Interviewer: A tryptophan sits in a helix at this site on the target, a cupin type-2 domain-containing protein from Betaproteobacteria. Our starting binder has three helices.

The target sequence is: MEHPKGYVRRIVTGHDAEGNAIVTHDGAAPSVHSNPLRVGFYLTNLWHTDAMPAPIDNSPDTTSRPLQLEPPKNGTVVRIIEFGPEGEWLHKLAQNEAKSVFGSMGTNKASTYEAGAHPLMHRTETVDYAVVLEGEIYLVLDKEERLMKQGDFLVERGTNHAWSNRSGKPCKMLFVLIDGKFDPEIQKRF

The starting binder is: MSEEDKEILKILKKAVKEIMKDPELREEAYKMMKDSYESEIELNPNDEAAQGALKILNEVYNS

Predicted starting complex, target first:
């Protein structure tokens, strides 16, 4: 049986009243998001932490909240994103309103699009860990690009970037976004 | 449907009209858009934005 787009089986553990390890959730991750202007894009949130150090508790499902691209302040978010194949037609969809695309992900400020750049260039004040789970994708930076293949790992330090899937097939990536703080000397230059 | 969804669909219709004029793009775009919107409706049958998007796509493609 094929799974729906954005499907991720998620297992979450916790503790019973005696402190024994238990499973508190096992099933399809419920927080799946998409947008008609971003064809083939499916964002599945898997968990949030709301503080550092992260609370280790029996809180309810932390994905029961409105979609926000950025993690909680002083916290984290982990997600899997499926990126559909990018063609020239996808750029025509995105070029009209990059701000509206990111607004559907709970942020009006992440987009950094300027004429001549990839329409989905964006920046968040985060350190991100990312890995390609399936397929391949280009990481697009201001002056260079890197092809990432299955198993390749990225440490992204608040840099302006976009994702460009030129493979003709879906790409799945895991992301962990960690709320961060720019060095003011770096921040003043952008 | 929200005002944000209505604006998204307005932007979409303009872009789809442009795409469907290009014979090199139109068939691949139609297939990929249709598959995506149908998958989104499968995830949430009450997704009015996805339903509207599929309607726009089919209307423009067949016109």
């Amino acid at each position: 049986m094929e799974h729906p787009k954005g499907y991720v089986r998620r297992i979450v553990t916790g503790h019973d009243a005696e402190g024994n390890a238990i499973v508190t959730h096992d099933g399809a991750a419920p927080s799946v998001h998409s947008n008609p202007l971003r064809v083939g894009f499916y964002l599945t949130n898997l968990w949030h932490t709301d503080a550092m150090p992260a609370p280790i508790d029996n809180s309810p499902d932390t994905t029961s909240r409105p979609l926000q691209l950025e993690p909680p302040k002083n916290g984290t978010v982990v997600r899997i994103i499926e990126f559909g194949p990018e063609g020239e037609w996808l750029h025509k969809l995105a070029q009209n309103e990059a701000k509206s695309v990111f607004g559907s992900m709970g942020t009006n400020k992440a987009s950094t699009y300027e004429a001549g750049a990839h329409p989905l260039m964006h920046r968040t004040e985060t350190v991100d860990y990312a890995v390609v789970l399936e397929g391949e994708i280009y990481l697009v930076l201001d002056k260079e690009e890197r092809l990432m293949k299955q198993g390749d790992f990225l440490v992204e330090r608040g840099t302006n970037h976009a994702w460009s899937n030129r493979s003709g097939k879906p790409c799945k990536m895991l992301f962990v976004l960690i709320d961060g703080k720019f060095d003011p000397e770096i921040q003043k230059r952008f | 449907m929200s005002e944000e969804d209505k604006e998204i669909l307005k932007i979409l219709k303009k872009a789809v009209k442009e795409i469907m004029k290009d014979p090199e793009l139109r068939e691949e775009a139609y297939k990929m858009m249709k598959d995506s919107y149908e998958s989104e409706i499968e995830l949430n049958p009450n997704d009015e934005a996805a339903q509207g998007a599929l309607k726009i796509l089919n209307e423009v493609y067949n016109s």

What surrounds that tryptophan?

Designer: The target's Trp89 and nearby Leu93 offer a nonpolar surface to the binder's first two helices. The site continues across a loop containing Pro36, Leu37 and Val39 to Tyr42 on a strand. All structures here are modelled, so every effect on binding is a prediction, not a measurement.

Interviewer: What happens with tyrosine in place of the binder's Leu12 and threonine in place of Glu28?

Designer: The variant ranks worse and is set aside. Leu12 lies against the target's Leu37, while Glu28 only grazes Trp89. Tyrosine may be too bulky, but the variant has no reliable placement, so its contacts are unknown.

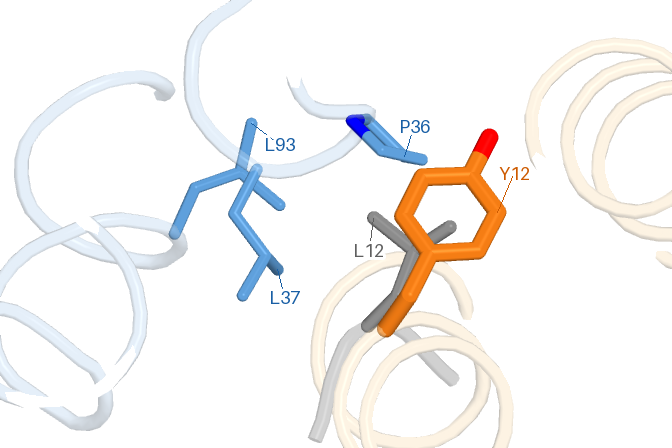
Tyrosine in place of Leu12 near Pro36, Leu37 and Leu93, with the old side chain gray, the new one orange and target residues blue. Throughout, dashed lines are the polar contacts of just the one model drawn; the description keeps to bonds found in a majority of the models.

Interviewer: And isoleucine in place of Leu25, with arginine in place of Tyr37?

Designer: A large predicted loss. Leu25 touches the target's Glu88, Trp89 and Lys92. Tyr37 covers the target's Pro36 and Val39 and hydrogen-bonds to the Pro36 backbone. Arginine may suit that nonpolar patch poorly, though the variant's position is too uncertain to tell.

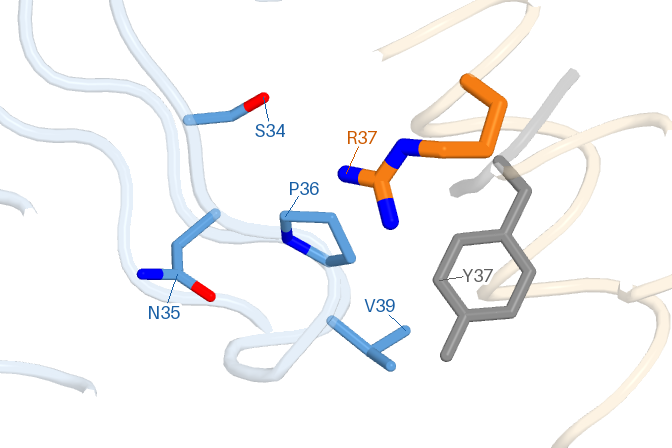
Arginine in place of Tyr37, beside the target's Pro36 and Val39.

Interviewer: What about glutamine in place of Ile11 and isoleucine in place of Leu12?

Designer: Predicted affinity is about level, so the starting design stays. Gln11 gives up the target's Leu37 but hydrogen-bonds to Glu97, and Ile12 reaches Pro36 as well as Leu37. Elsewhere, the binder's Leu43 and Ala53 lose their contacts, so gains and losses may cancel.

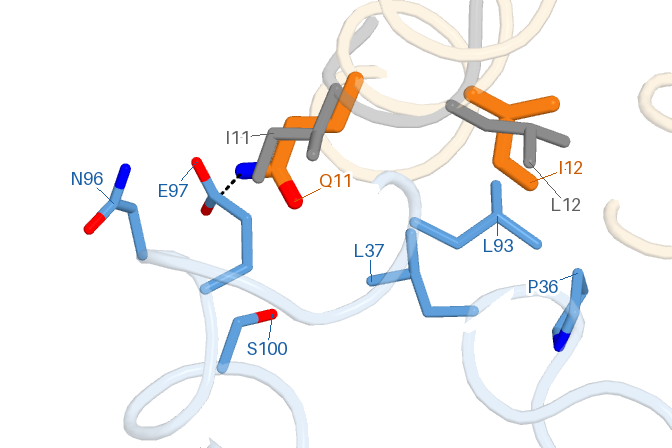
Glutamine in place of Ile11 and isoleucine in place of Leu12, near the target's Pro36, Leu37 and Glu97.

Interviewer: Suppose the only change is glycine in place of Leu43, in the second helix.

Designer: The predicted effect is positive, making this the best design so far. Leucine rests against the target's Pro4, whereas glycine hardly reaches it. That contact seems dispensable, but the contacts don't explain the gain.

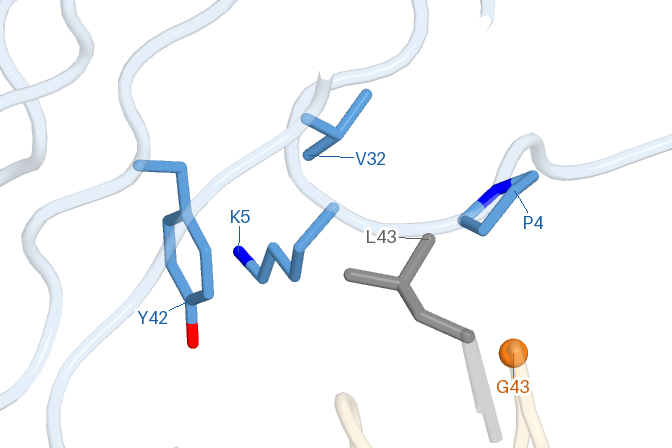
Glycine in place of Leu43, with the target's Pro4, Lys5, Val32 and Tyr42.

Interviewer: On that design, how do histidine in place of Ile8 and tyrosine in place of Ile11 fare?

Designer: The modelled interaction gets weaker, so neither is kept. His8 retains the target's Leu37 and hydrogen-bonds to Ser100, but loses Pro36. Tyr11 adds hydrogen bonds to the backbone of Lys92 and Leu93. Polar groups must shed water to form such bonds, which may cost more than they return.

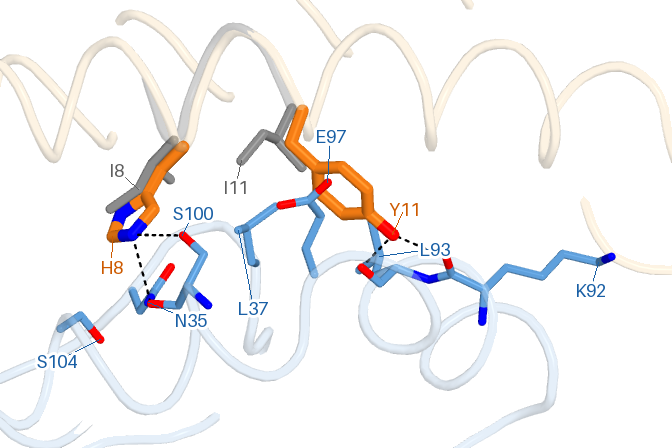
Histidine in place of Ile8 and tyrosine in place of Ile11, near the target's Leu37, Lys92, Leu93 and Ser100.

Interviewer: And valine in place of Ile11, with proline in place of Leu12?

Designer: Predicted affinity falls sharply. Both original residues touch the target's Leu37, and the variant has no dependable binding position. Proline lacks a backbone amide hydrogen and may disrupt the first helix, although valine's shorter reach could also matter.

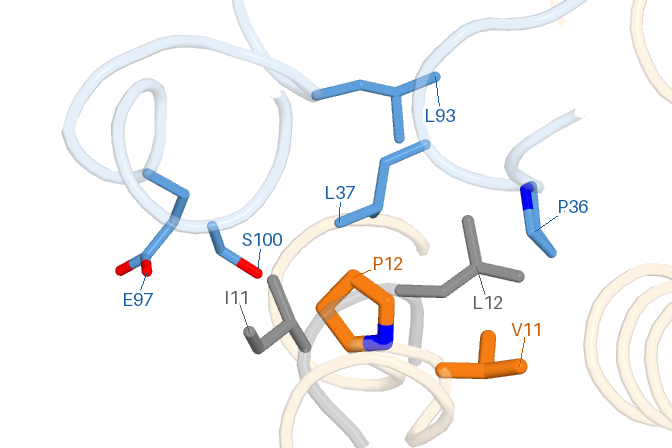
Valine in place of Ile11 and proline in place of Leu12, laid onto the earlier design's pose near the target's Pro36 and Leu37.

Interviewer: What comes of asparagine in place of Ser39 and glutamine in place of Gly43?

Designer: A predicted loss, so Gly43 stays. Gln43 restores contact with the target's Pro4, but Asn39 keeps little of serine's contact with Lys5. The binder's Ser36 also loses its hydrogen bond to the target's Gly40 backbone, suggesting that the larger side chains unsettle this stretch.

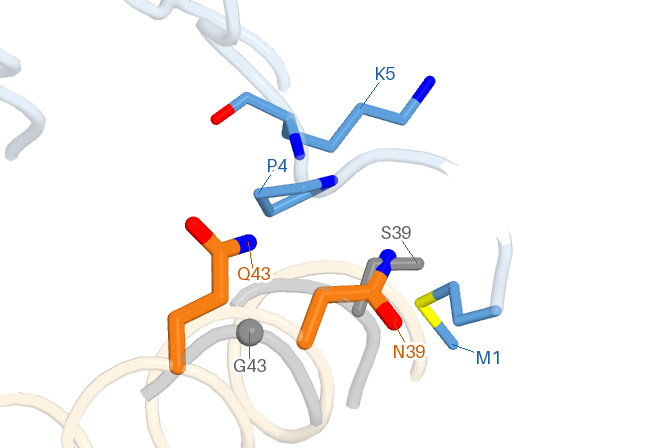
Asparagine in place of Ser39 and glutamine in place of Gly43, near the target's Pro4 and Lys5.

Interviewer: How about methionine in place of Ile19 and proline in place of Met32?

Designer: That ranks better, and both carry forward. Met19 keeps the target's Trp89 and Lys92 but loses Leu93, while Pro32 keeps Trp89 but loses Pro85. The binder's Leu25 gains contact with Trp89, so the fit around the ring may improve. Proline usually strains a helix, and neither change can be credited alone.

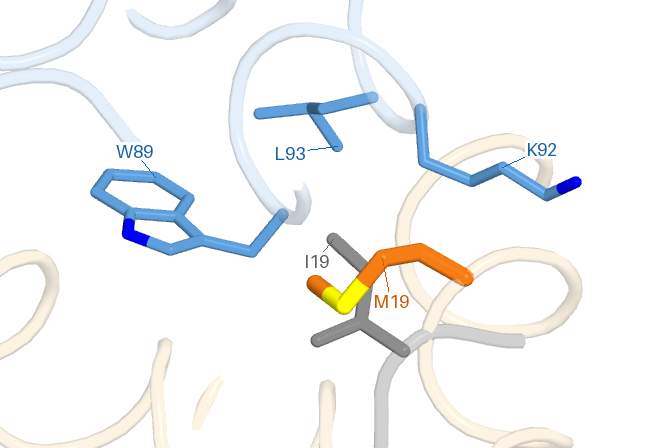
Methionine in place of Ile19, with the target's Trp89, Lys92 and Leu93.

Interviewer: What do phenylalanine in place of Leu25 and glutamine in place of Glu28 do?

Designer: The predicted effect is strongly negative. Phe25 keeps the target's Trp89 and Lys92 but loses Glu88. Gln28 has no lasting contact where glutamate touches Trp89, and the binder's Met19 and Ala29 also leave that ring. The first helix finds new contacts, so the larger side chain may be shifting the binder.

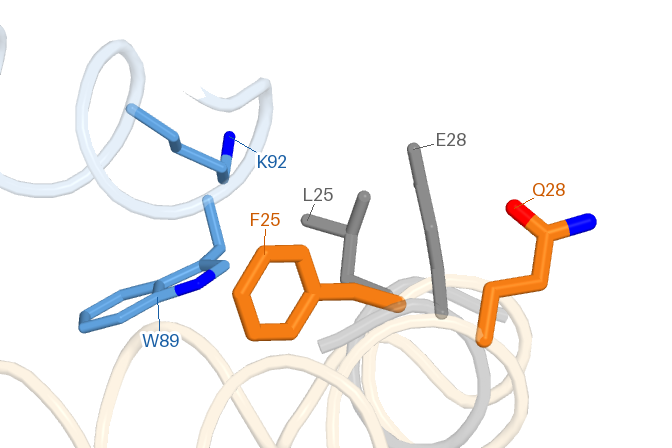
Phenylalanine in place of Leu25 and glutamine in place of Glu28, near the target's Trp89 and Lys92, with the old binder laid onto the new pose.

Interviewer: Take isoleucine in place of Met19, histidine in place of Ser36 and leucine in place of Gly43.

Designer: Predicted affinity rises, giving a new best design so far. His36 keeps serine's hydrogen bonds to the target's Tyr42 and Gly40 backbone, adds one to the Asn35 backbone, and lies against Val39 and Tyr42. A ring with polar nitrogens plausibly suits that mixed surface. Ile19 regains Leu93, and Leu43 now meets Val32 and Tyr42 instead of Pro4, so the credit cannot be divided.

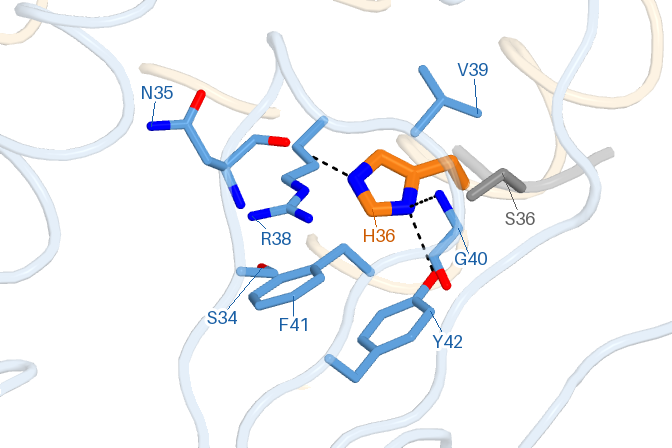
Histidine in place of Ser36, among the target's Asn35, Val39, Gly40 and Tyr42.

Interviewer: And valine in place of Ile19, with serine in place of Pro32?

Designer: It ranks worse, and both are dropped. Ser32 still touches the target's Trp89, but the shorter Val19 misses Leu93. The binder's Asp22 gains a salt bridge to Lys92, while Leu25 trades Glu88 and Lys92 for Trp89. Met19 also lacks the Leu93 contact in a variant that ranks better, so that alone is an unlikely explanation.

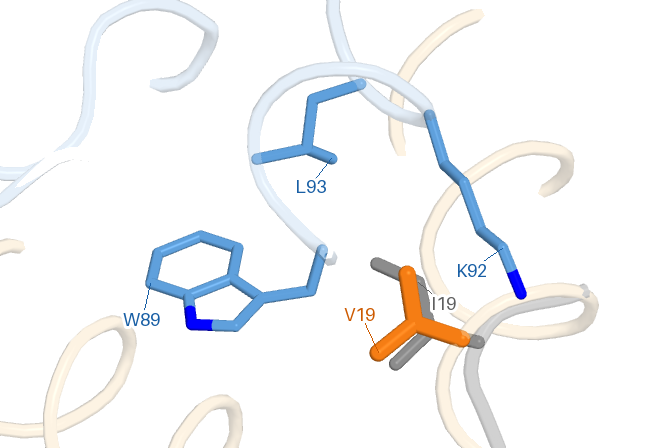
Valine in place of Ile19, with the target's Trp89, Lys92 and Leu93.

Interviewer: What about phenylalanine in place of Leu25, isoleucine in place of Glu40 and proline in place of Ala49?

Designer: The modelled interaction weakens. Phe25 adds contact with the target's Trp89, and position 49, in the third helix, only brushes Pro36 either way. Ile40 still touches Ser34 but cannot make glutamate's hydrogen bonds to it and the Asn35 backbone, which may account for some of the loss.

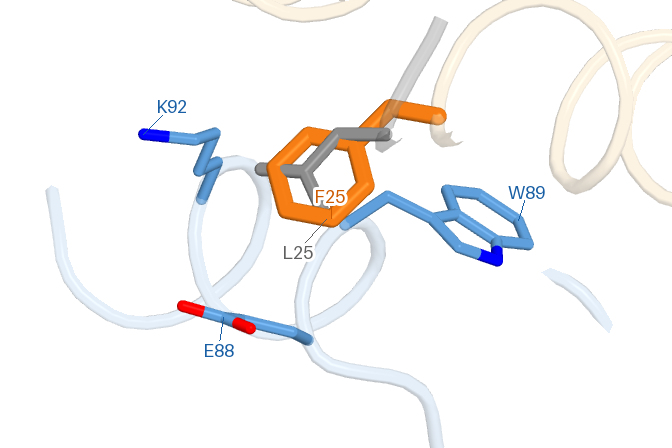
Phenylalanine in place of Leu25, with the target's Glu88, Trp89 and Lys92.

Interviewer: How does the binder respond to phenylalanine in place of Ile11, glutamate in place of His36 and phenylalanine in place of Tyr37?

Designer: With a large predicted loss, and no trustworthy placement. Ile11 touches the target's Leu37 and Glu97, while His36 and Tyr37 hydrogen-bond to the loop's backbone. Neither replacement at 36 or 37 can normally donate a side-chain hydrogen bond, so the grip on that loop may suffer.

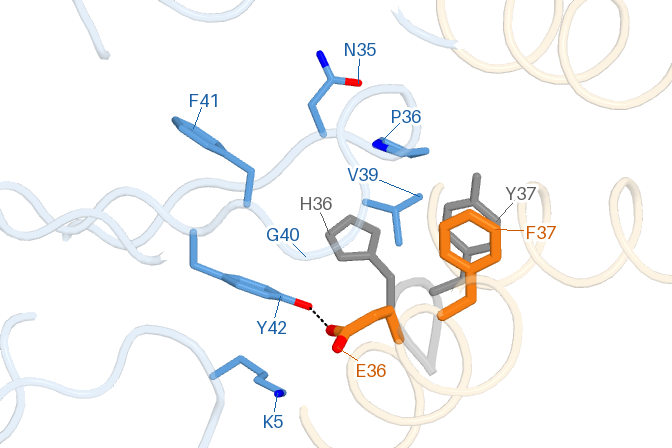
Glutamate in place of His36 and phenylalanine in place of Tyr37, near the target's Asn35, Pro36, Gly40 and Tyr42.

Interviewer: And glutamate in place of His36, paired with leucine in place of Ala15?

Designer: That ranks far worse. Glu36 forms a salt bridge with the target's Lys5 and still hydrogen-bonds to Tyr42, but the backbone bonds to Asn35 and Gly40 disappear, which may outweigh the charge pairing. Leu15 keeps alanine's contact with Leu93 and adds Asn96, yet the binder's Phe-free helical core may not be the issue so much as crowding, since Met33 loses Leu93.

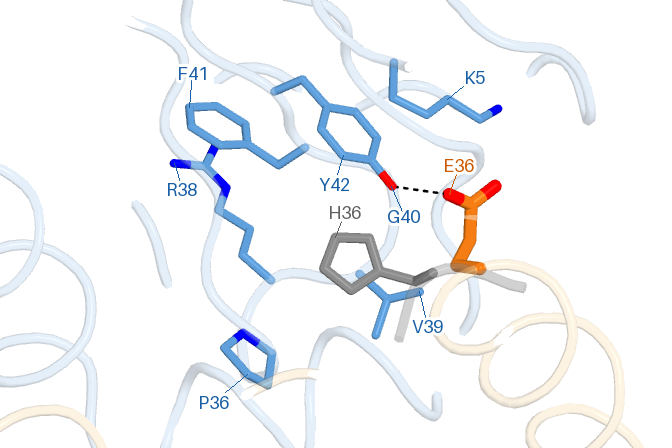
Glutamate in place of His36, with the target's Lys5, Val39, Gly40 and Tyr42.

Interviewer: What happens with phenylalanine in place of Met33 and alanine in place of Ser39?

Designer: A predicted gain, and both are kept. Phe33 retains the target's Trp89 and Leu93 and adds Val39, so its broad ring may bridge the helix and loop better. Ala39, which favors helices, preserves contact with Lys5 and Tyr42. The binder's Glu28 also gains a hydrogen bond to the Glu88 backbone, though Ile19 loses Leu93. Either change could be responsible.

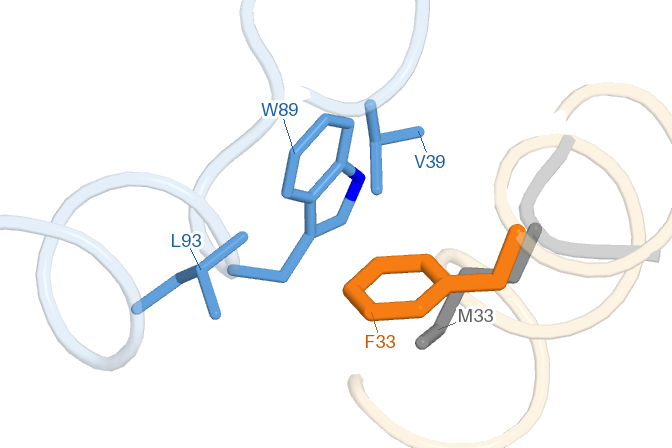
Phenylalanine in place of Met33, with the target's Val39, Trp89 and Leu93.

Interviewer: Which design is best overall?

Designer: That one, which ranks far better than the start and has a confidently modelled interface. It differs by Pro32, Phe33, His36 and Ala39.

Its sequence is: MSEEDKEILKILKKAVKEIMKDPELREEAYKPFKDHYEAEIELNPNDEAAQGALKILNEVYNS

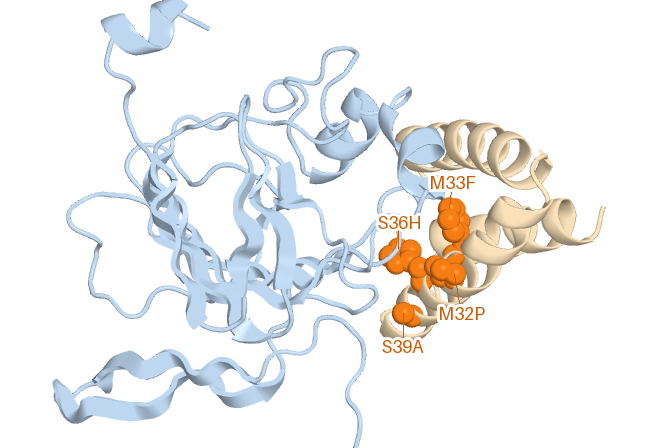
The final complex, with the target pale blue, the binder pale orange and side chains that differ from the start as orange spheres.

Interviewer: So what does this target want from a binder?

Designer: The predictions favor nonpolar cover around the target's Trp89, Lys92 and Leu93, supplied by the binder's Ala15, Ile19, Leu25, Ala29 and Phe33. They favor aliphatic side chains at binder positions 8, 11 and 12 against the target's Leu37, though glutamine at 11 is tolerated alongside Ile12. Along the target's loop and Tyr42, they favor hydrogen-bonding rings at binder positions 36 and 37, a small residue at 39 and glutamate at 40.

They disfavor variants with glutamate at 36, replacements for Tyr37, proline at 12, or aromatic rings at 11, 12 or 25, although each comes paired with other changes. An added salt bridge or hydrogen bond does not by itself ensure a predicted gain.